Varying a nanobody against a GCN5-related N-acetyltransferase

A phenylalanine on a loop, with a proline and several arginines just beyond it, marks this site on a GCN5-related N-acetyltransferase from the Terrabacteria group. A nanobody directed at it was varied one mutant at a time, each compared with the best design so far, called the parent sequence. Structures and outcomes alike came from computation, with no assay behind them.

Target: MTAPVTAALTPPATLTTDRLRLVPLGPEHLDDVMAALQHEEFQRLTGTHAHFRRADVERHLARVAAADDRADWAILRADDSAYLGEVVLNSLDAPNRSMNFRIALSGPDVVGRGYGTEATRAVVQYAFDVVRLHRLSLGVYAFNPRARRTYENCGFVHEGTERHALHWEGAWVDQHLMGMLATDPRA

Starting nanobody: EVQLLESGGGEVQPGGSLRLSCAASGFTFGDYAMSWYRQAPGKQREWVSVIDDAGLIDYAESVKGRFTISRDNAKNTLYLQMSSLRAEDTAVYYCVRLDKNPESLSYPSRMYWGQGTLVTVKP

A model of the two together, with the target as the first chain:
């Protein structure tokens, strides 16, 4: 009898790369998540403010730690345990063996260092080899060509574009849809 | 401070061509993704094209094959070459600097906008 796909999601395994540890996201990461949210809100001071109450974030972290239909990791730098962001598999479609992929890196020190690529490759490998998914999907906003390039370098393929999928700072922005199959080349 | 100054707009017949320029100052131009947006009469601004610091380029479907974005990092200048212009391309065109974006789908980049240059394609 084959174990259900949810067995590798409750909780997901800790993943280790050359420079990163991806550990299950949980209530112990509340302070790090709050700091990341404040930093991003500060960098957006001239735009729309998002308000994230500590109690709401705490409940979210408890919920995702207990969930059996998603996997959420904190991304930690291996040499000093610095919190770099999070990576998520969500929107499980178990009969079709597919999930959505999302990654968010926090803070100015992480951009351009290849951490996103490294974390994405680790989760893609886990998703296909351990969770036994067939398909991963994601959306990336058109103004973010760095993220699109990261996903392409990891093996994701452009599948379409949703026009005006985001209204942000008074402008409409397109969203590219990307996918990857278990049988695709992995970079 | 970030300054973006567009030029090259004007009136053109359908099927014509224009080249827009954007002179940038107040930041290290080569480190940032740059973009063009436009606002047609009675509409909100919409994305047109982007070029990142490594030269990766993308276009909105409505302009693909007709518009070409490029940059000259030595001159701190962004360009948009527009050809086969149509009436629906009539708009104010804005040069936009995007913040260095973390690899996040949930928090779109802050945008720094120029003043815009008007392109009118005559009916």

Numbering runs sequentially along each chain and follows no antibody scheme. At the start, the nanobody's CDR3 covered that phenylalanine, target Phe143, while CDR2 lay against Pro145 and the arginines. The framework made backbone hydrogen bonds to target Trp172.

M111R, in CDR3, was predicted to be damaging and was dropped. Met111 had rested against target Phe143 and made a backbone hydrogen bond to Glu169. The mutant could not be placed reliably on the target, so it is only an inference that a charge suited this aromatic neighborhood poorly.

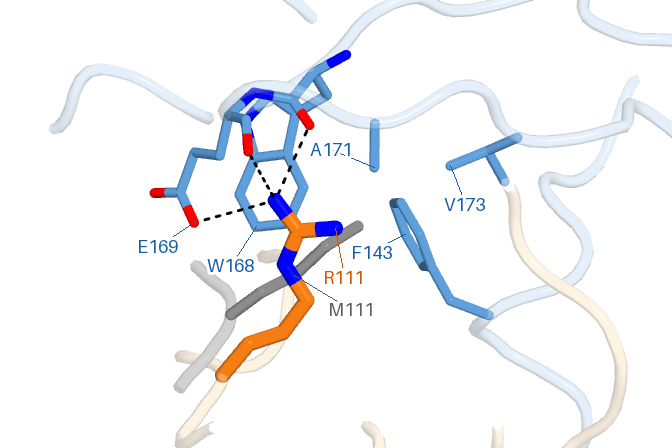
M111R near target Phe143 and Glu169, with the old side chain in gray, the new in orange and target residues in blue. Each close-up shows one of several predicted models, with close polar atoms joined by dashes; a bond that most other predictions lack is treated as absent in the text.

Predicted binding was stronger with L105A, also in CDR3. The leucine had only grazed target Arg102, Ile103 and Tyr151, whereas alanine settled against Val140 and Tyr151. The smaller side chain may have been easier to seat in this version of the loop. This mutant became the parent sequence.

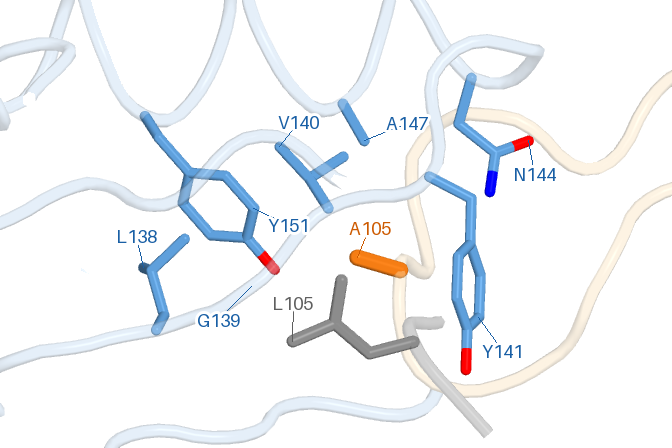
L105A beside target Val140, Ala147 and Tyr151.

K100L was superior by the score and was carried forward. The CDR3 lysine had no consistent partner, and leucine made light contact with target Phe143 and Asn144. Removing a positive charge near an arginine-rich helix may have helped, although contacts shifted elsewhere too: binder Trp47 gained target Phe143 and Val173, while binder Trp113 lost Ala171.

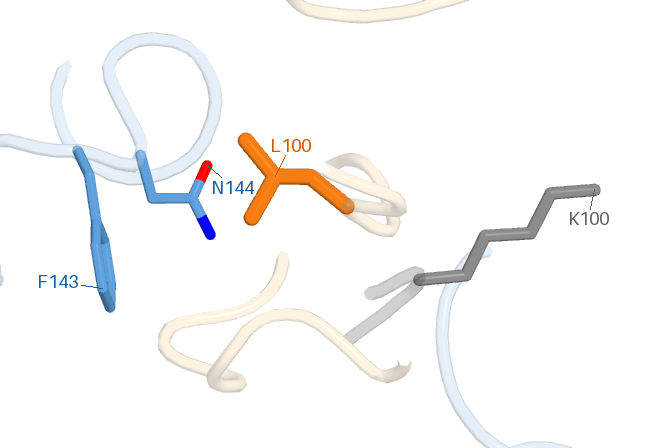
K100L beside target Phe143 and Asn144.

N101H was predicted to be tolerated, leaving the ranking about the same. Both CDR3 side chains lay against target Val111. The histidine mutant added a backbone hydrogen bond to target Asn144 without evident benefit, and it was not kept.

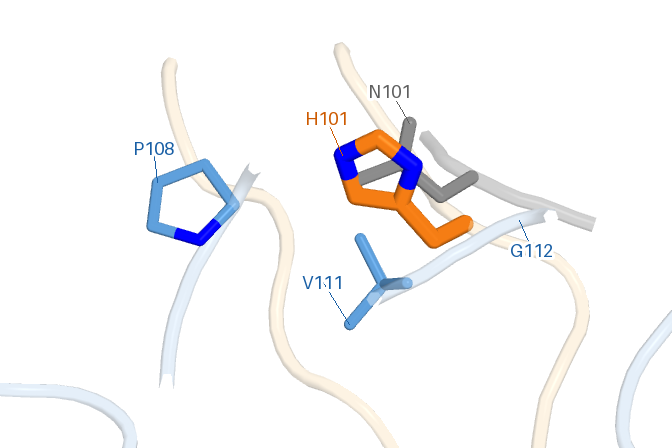
N101H near target Pro108, Val111 and Gly112.

The CDR3 double mutant Y107N/P108A was expected to be a far weaker binder and was discarded. Tyr107 had spread across target Glu41, Arg44, Leu45, Tyr141, Leu166 and Trp168, of which asparagine retained only Arg44 and Tyr141. Ala108 kept the proline's contact with target Phe143 but lost Trp168. Reduced hydrophobic coverage is a likely cause, though neither mutation was tested alone.

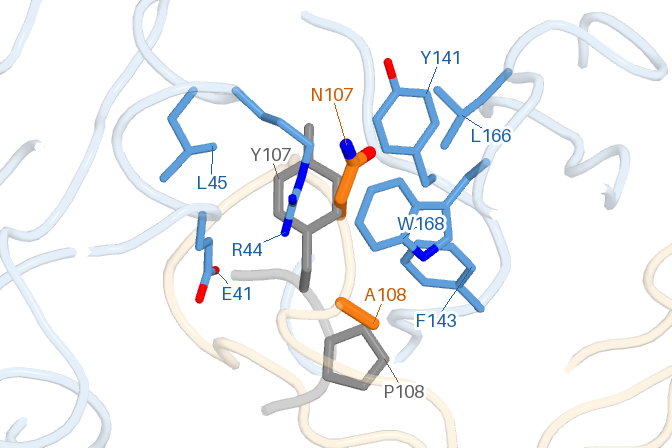
Y107N/P108A among target Arg44, Tyr141, Phe143 and Trp168.

With L56Y/E103N, predicted binding was weaker, so the parent sequence stood. In CDR2, tyrosine met the same target residues as leucine: Pro145, Arg146 and Arg149. In CDR3, Glu103 had hydrogen bonded to the backbone of target Gly114, while asparagine instead leaned on target Leu105. That lost bond is a plausible explanation, but the tyrosine may also have contributed.

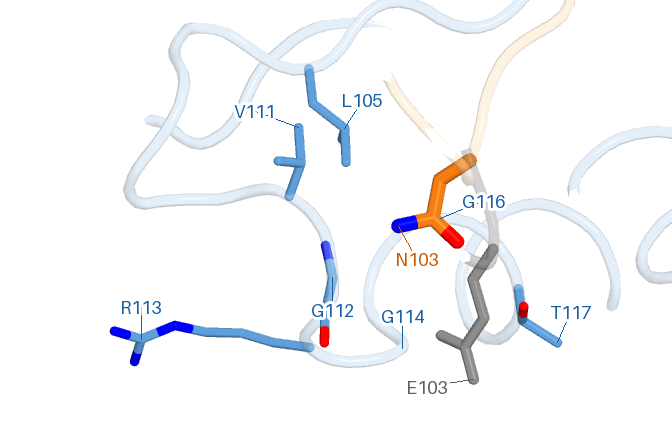
E103N near target Leu105, Gly114 and Gly116.

A105L/Y107P was predicted to be advantageous and became the parent sequence. The returning leucine now nestled among target Phe101, Ile103, Val140 and Tyr151, and its backbone hydrogen bonded to that of Ile103. Pro107 preserved the tyrosine's contacts with target Arg44, Tyr141, Leu166 and Trp168. Leucine had earlier ranked below alanine, so its value seemed to depend on its surroundings. Perhaps proline's rigid ring shaped CDR3 to accommodate it, but the gain belongs to the pair.

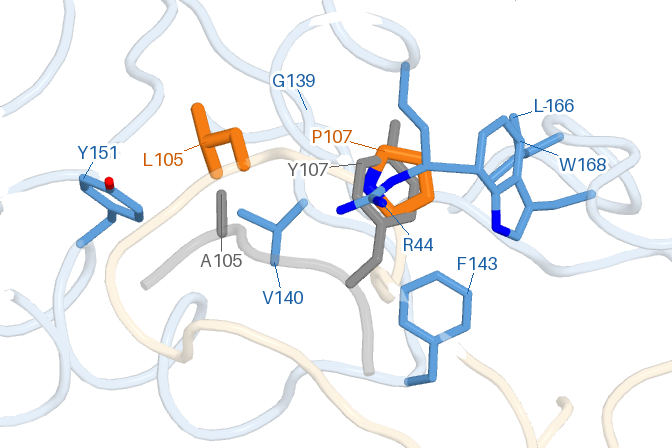
A105L/Y107P with target Arg44, Val140, Tyr151 and Trp168.

S104V proved far inferior by the score and was rejected. Valine kept the serine's backbone hydrogen bond to target Asn144 and added contacts with target Ala104 and Leu105. Next door in CDR3, however, binder Leu105 lost both its packing and its backbone bond with target Ile103. The branched side chain may have pushed its neighbor out of position.

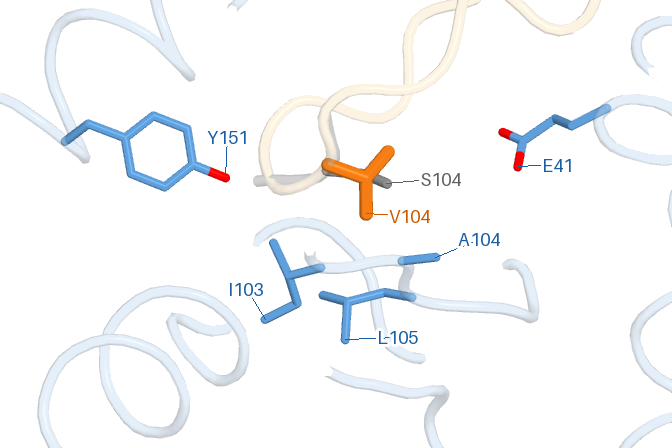
S104V beside target Ile103, Ala104 and Leu105.

The L105V mutant was expected to be a weaker binder, and leucine stayed. Of the leucine's hydrophobic partners, valine reached only target Tyr151, and the backbone bond to Ile103 disappeared. With Pro107 in the binder's loop, the longer side chain apparently fitted this pocket better.

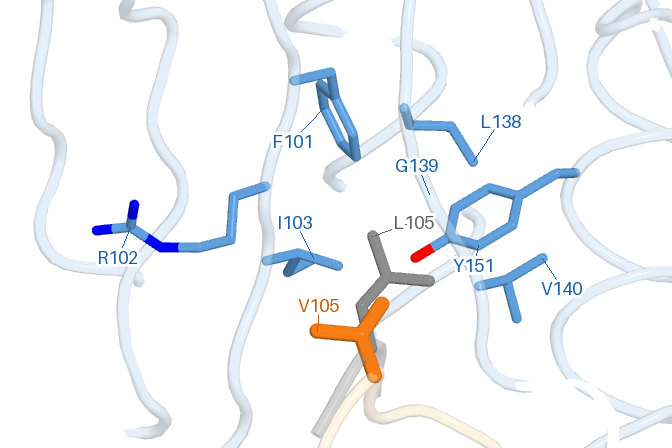
L105V among target Phe101, Ile103, Val140 and Tyr151.

E103L was predicted to be severely damaging and was not retained. In the parent sequence, this CDR3 glutamate hydrogen bonded to the backbone of target Gly114, Tyr115 and Gly116. A carboxylate suits a run of backbone NH groups, which leucine's side chain cannot satisfy. Leucine touched target Leu105, Gly116 and Thr150 and made a backbone bond to Tyr151, but these apparently did not compensate. Binder Leu105 also lost its hold on target Ile103.

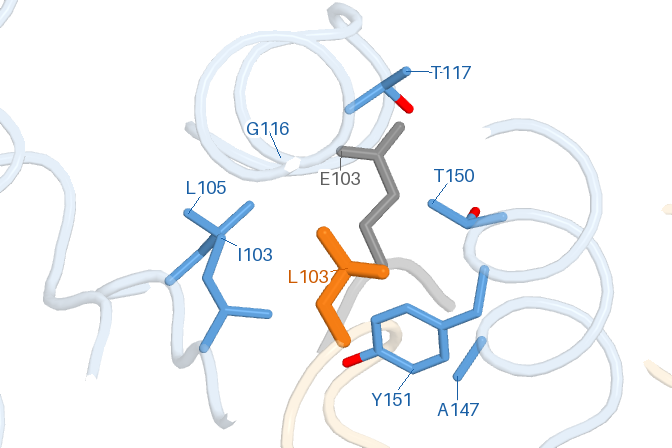
E103L near target Leu105, Gly116, Thr150 and Tyr151.

D53E/L98Q left predicted binding essentially unchanged and was not adopted. In CDR2, Glu53 formed a salt bridge with target Arg146, where the parent's shorter aspartate had no lasting contact. In CDR3, Gln98 lay against target Phe143 as leucine had. Binder Asp58 meanwhile lost its salt bridge to target Arg148, so gains and losses may have canceled.

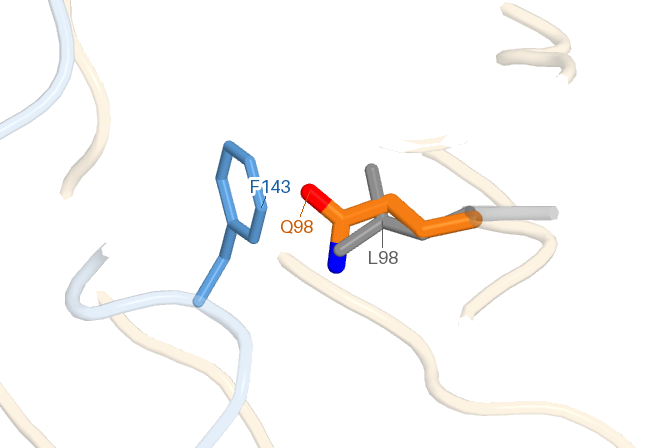
L98Q beside target Phe143.

Predicted binding was much weaker for D58K, which was dropped. The CDR2 aspartate had paired with target Arg148 and hydrogen bonded to His176. No dependable arrangement emerged for the mutant, plausibly because lysine set one positive charge against another.

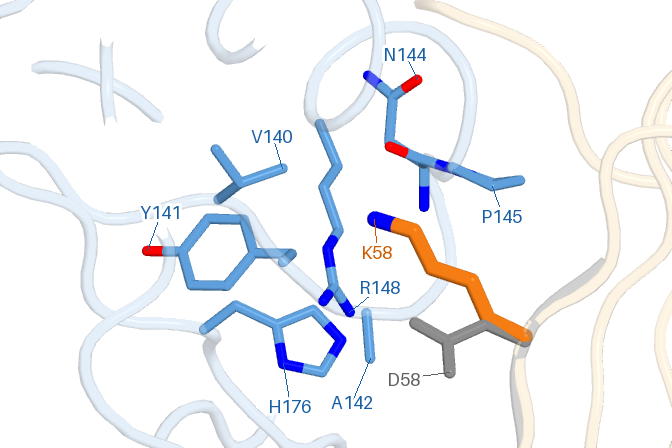
D58K, laid onto the parent's pose, near target Arg148 and His176.

P107W was far inferior by the score, so proline remained. Tryptophan kept all the proline's partners and added target Leu45. Elsewhere in CDR3, though, Leu98 lost target Phe143, Pro102 lost target Val111, and Leu105 lost its backbone bond to target Ile103. Loop shape seemed to matter more here than side chain area.

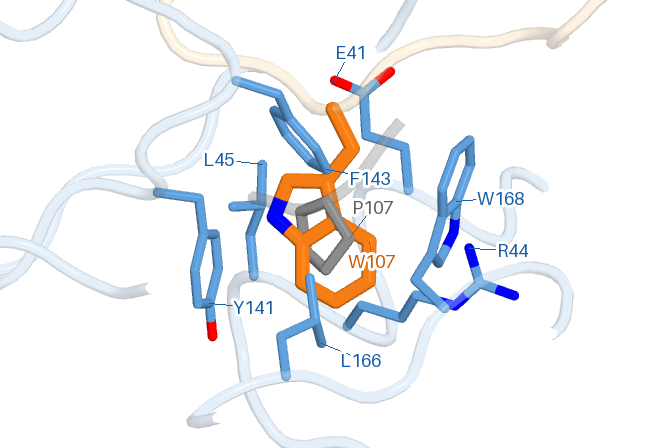
P107W among target Arg44, Leu45, Tyr141 and Trp168.

E103G gave a mutant expected to bind far more weakly, and it was set aside. Glycine merely brushed the target, with no side chain to bond to the backbone from Gly114 to Gly116. Binder Ser104 and Leu105 lost their backbone bonds to the target as well. Together with the leucine result, this suggested that the glutamate anchored this stretch of CDR3.

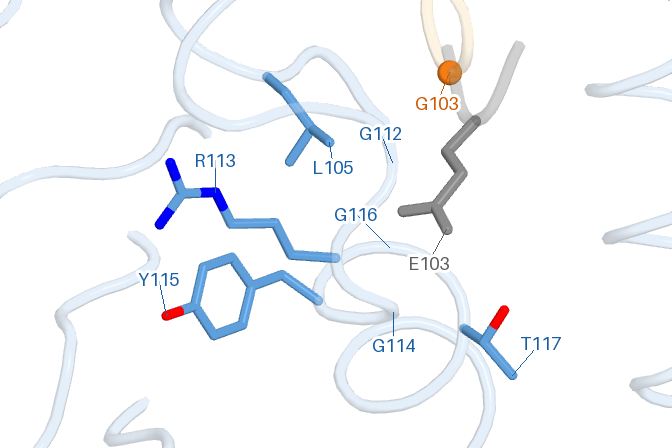
E103G near target Gly114, Tyr115 and Gly116.

V50F, in CDR2, was predicted to be highly damaging and was not kept. Valine had fitted against target Phe143 and Pro145. The mutant's position on the target was uncertain, possibly because there was no room for an aromatic ring.

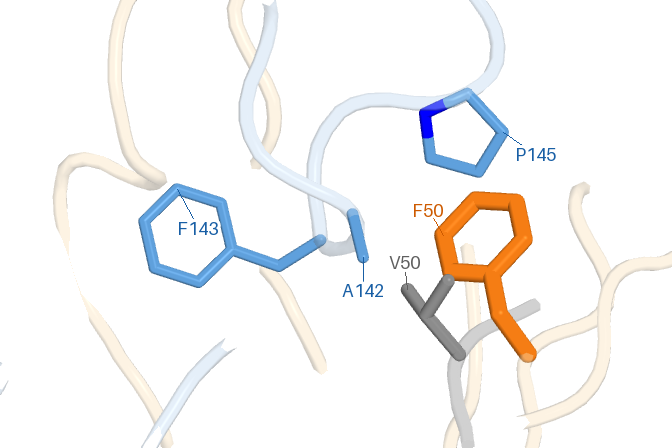
V50F beside target Ala142, Phe143 and Pro145.

The best design overall came from the A105L/Y107P step. With position 105 back to leucine, it differed from the start only by K100L/Y107P. Its predicted binding was far stronger than the starting nanobody's, and its interface was modeled with confidence.

Final nanobody: EVQLLESGGGEVQPGGSLRLSCAASGFTFGDYAMSWYRQAPGKQREWVSVIDDAGLIDYAESVKGRFTISRDNAKNTLYLQMSSLRAEDTAVYYCVRLDLNPESLSPPSRMYWGQGTLVTVKP

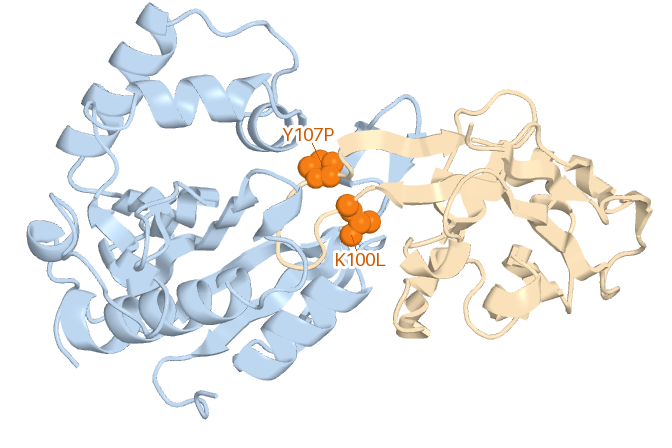
The final complex, with the target in pale blue, the nanobody in pale orange and the K100L and Y107P side chains as orange spheres.

For this target, the predictions favor a binder that surrounds Phe143 with nonpolar side chains, here Trp47, Val50, Leu98, Leu100 and Pro108, while its framework pairs with the backbone of target Trp172. They favor acidic anchors too: Asp58 facing target Arg148 and His176, and Glu103 facing the target backbone from Gly114 to Gly116. Within CDR3, they prefer a small serine at 104 and leucine at 105 together with proline at 107, an arrangement that kept the backbone bond to target Ile103.

They disfavor positive charge at binder positions 58 and 111, lysine rather than leucine at 100, a bulky ring at 50, valine at 104 or 105, tryptophan at 107 and loss of the glutamate at 103. Extra contacts at one position did not pay in the predictions when the neighboring residues lost their grip.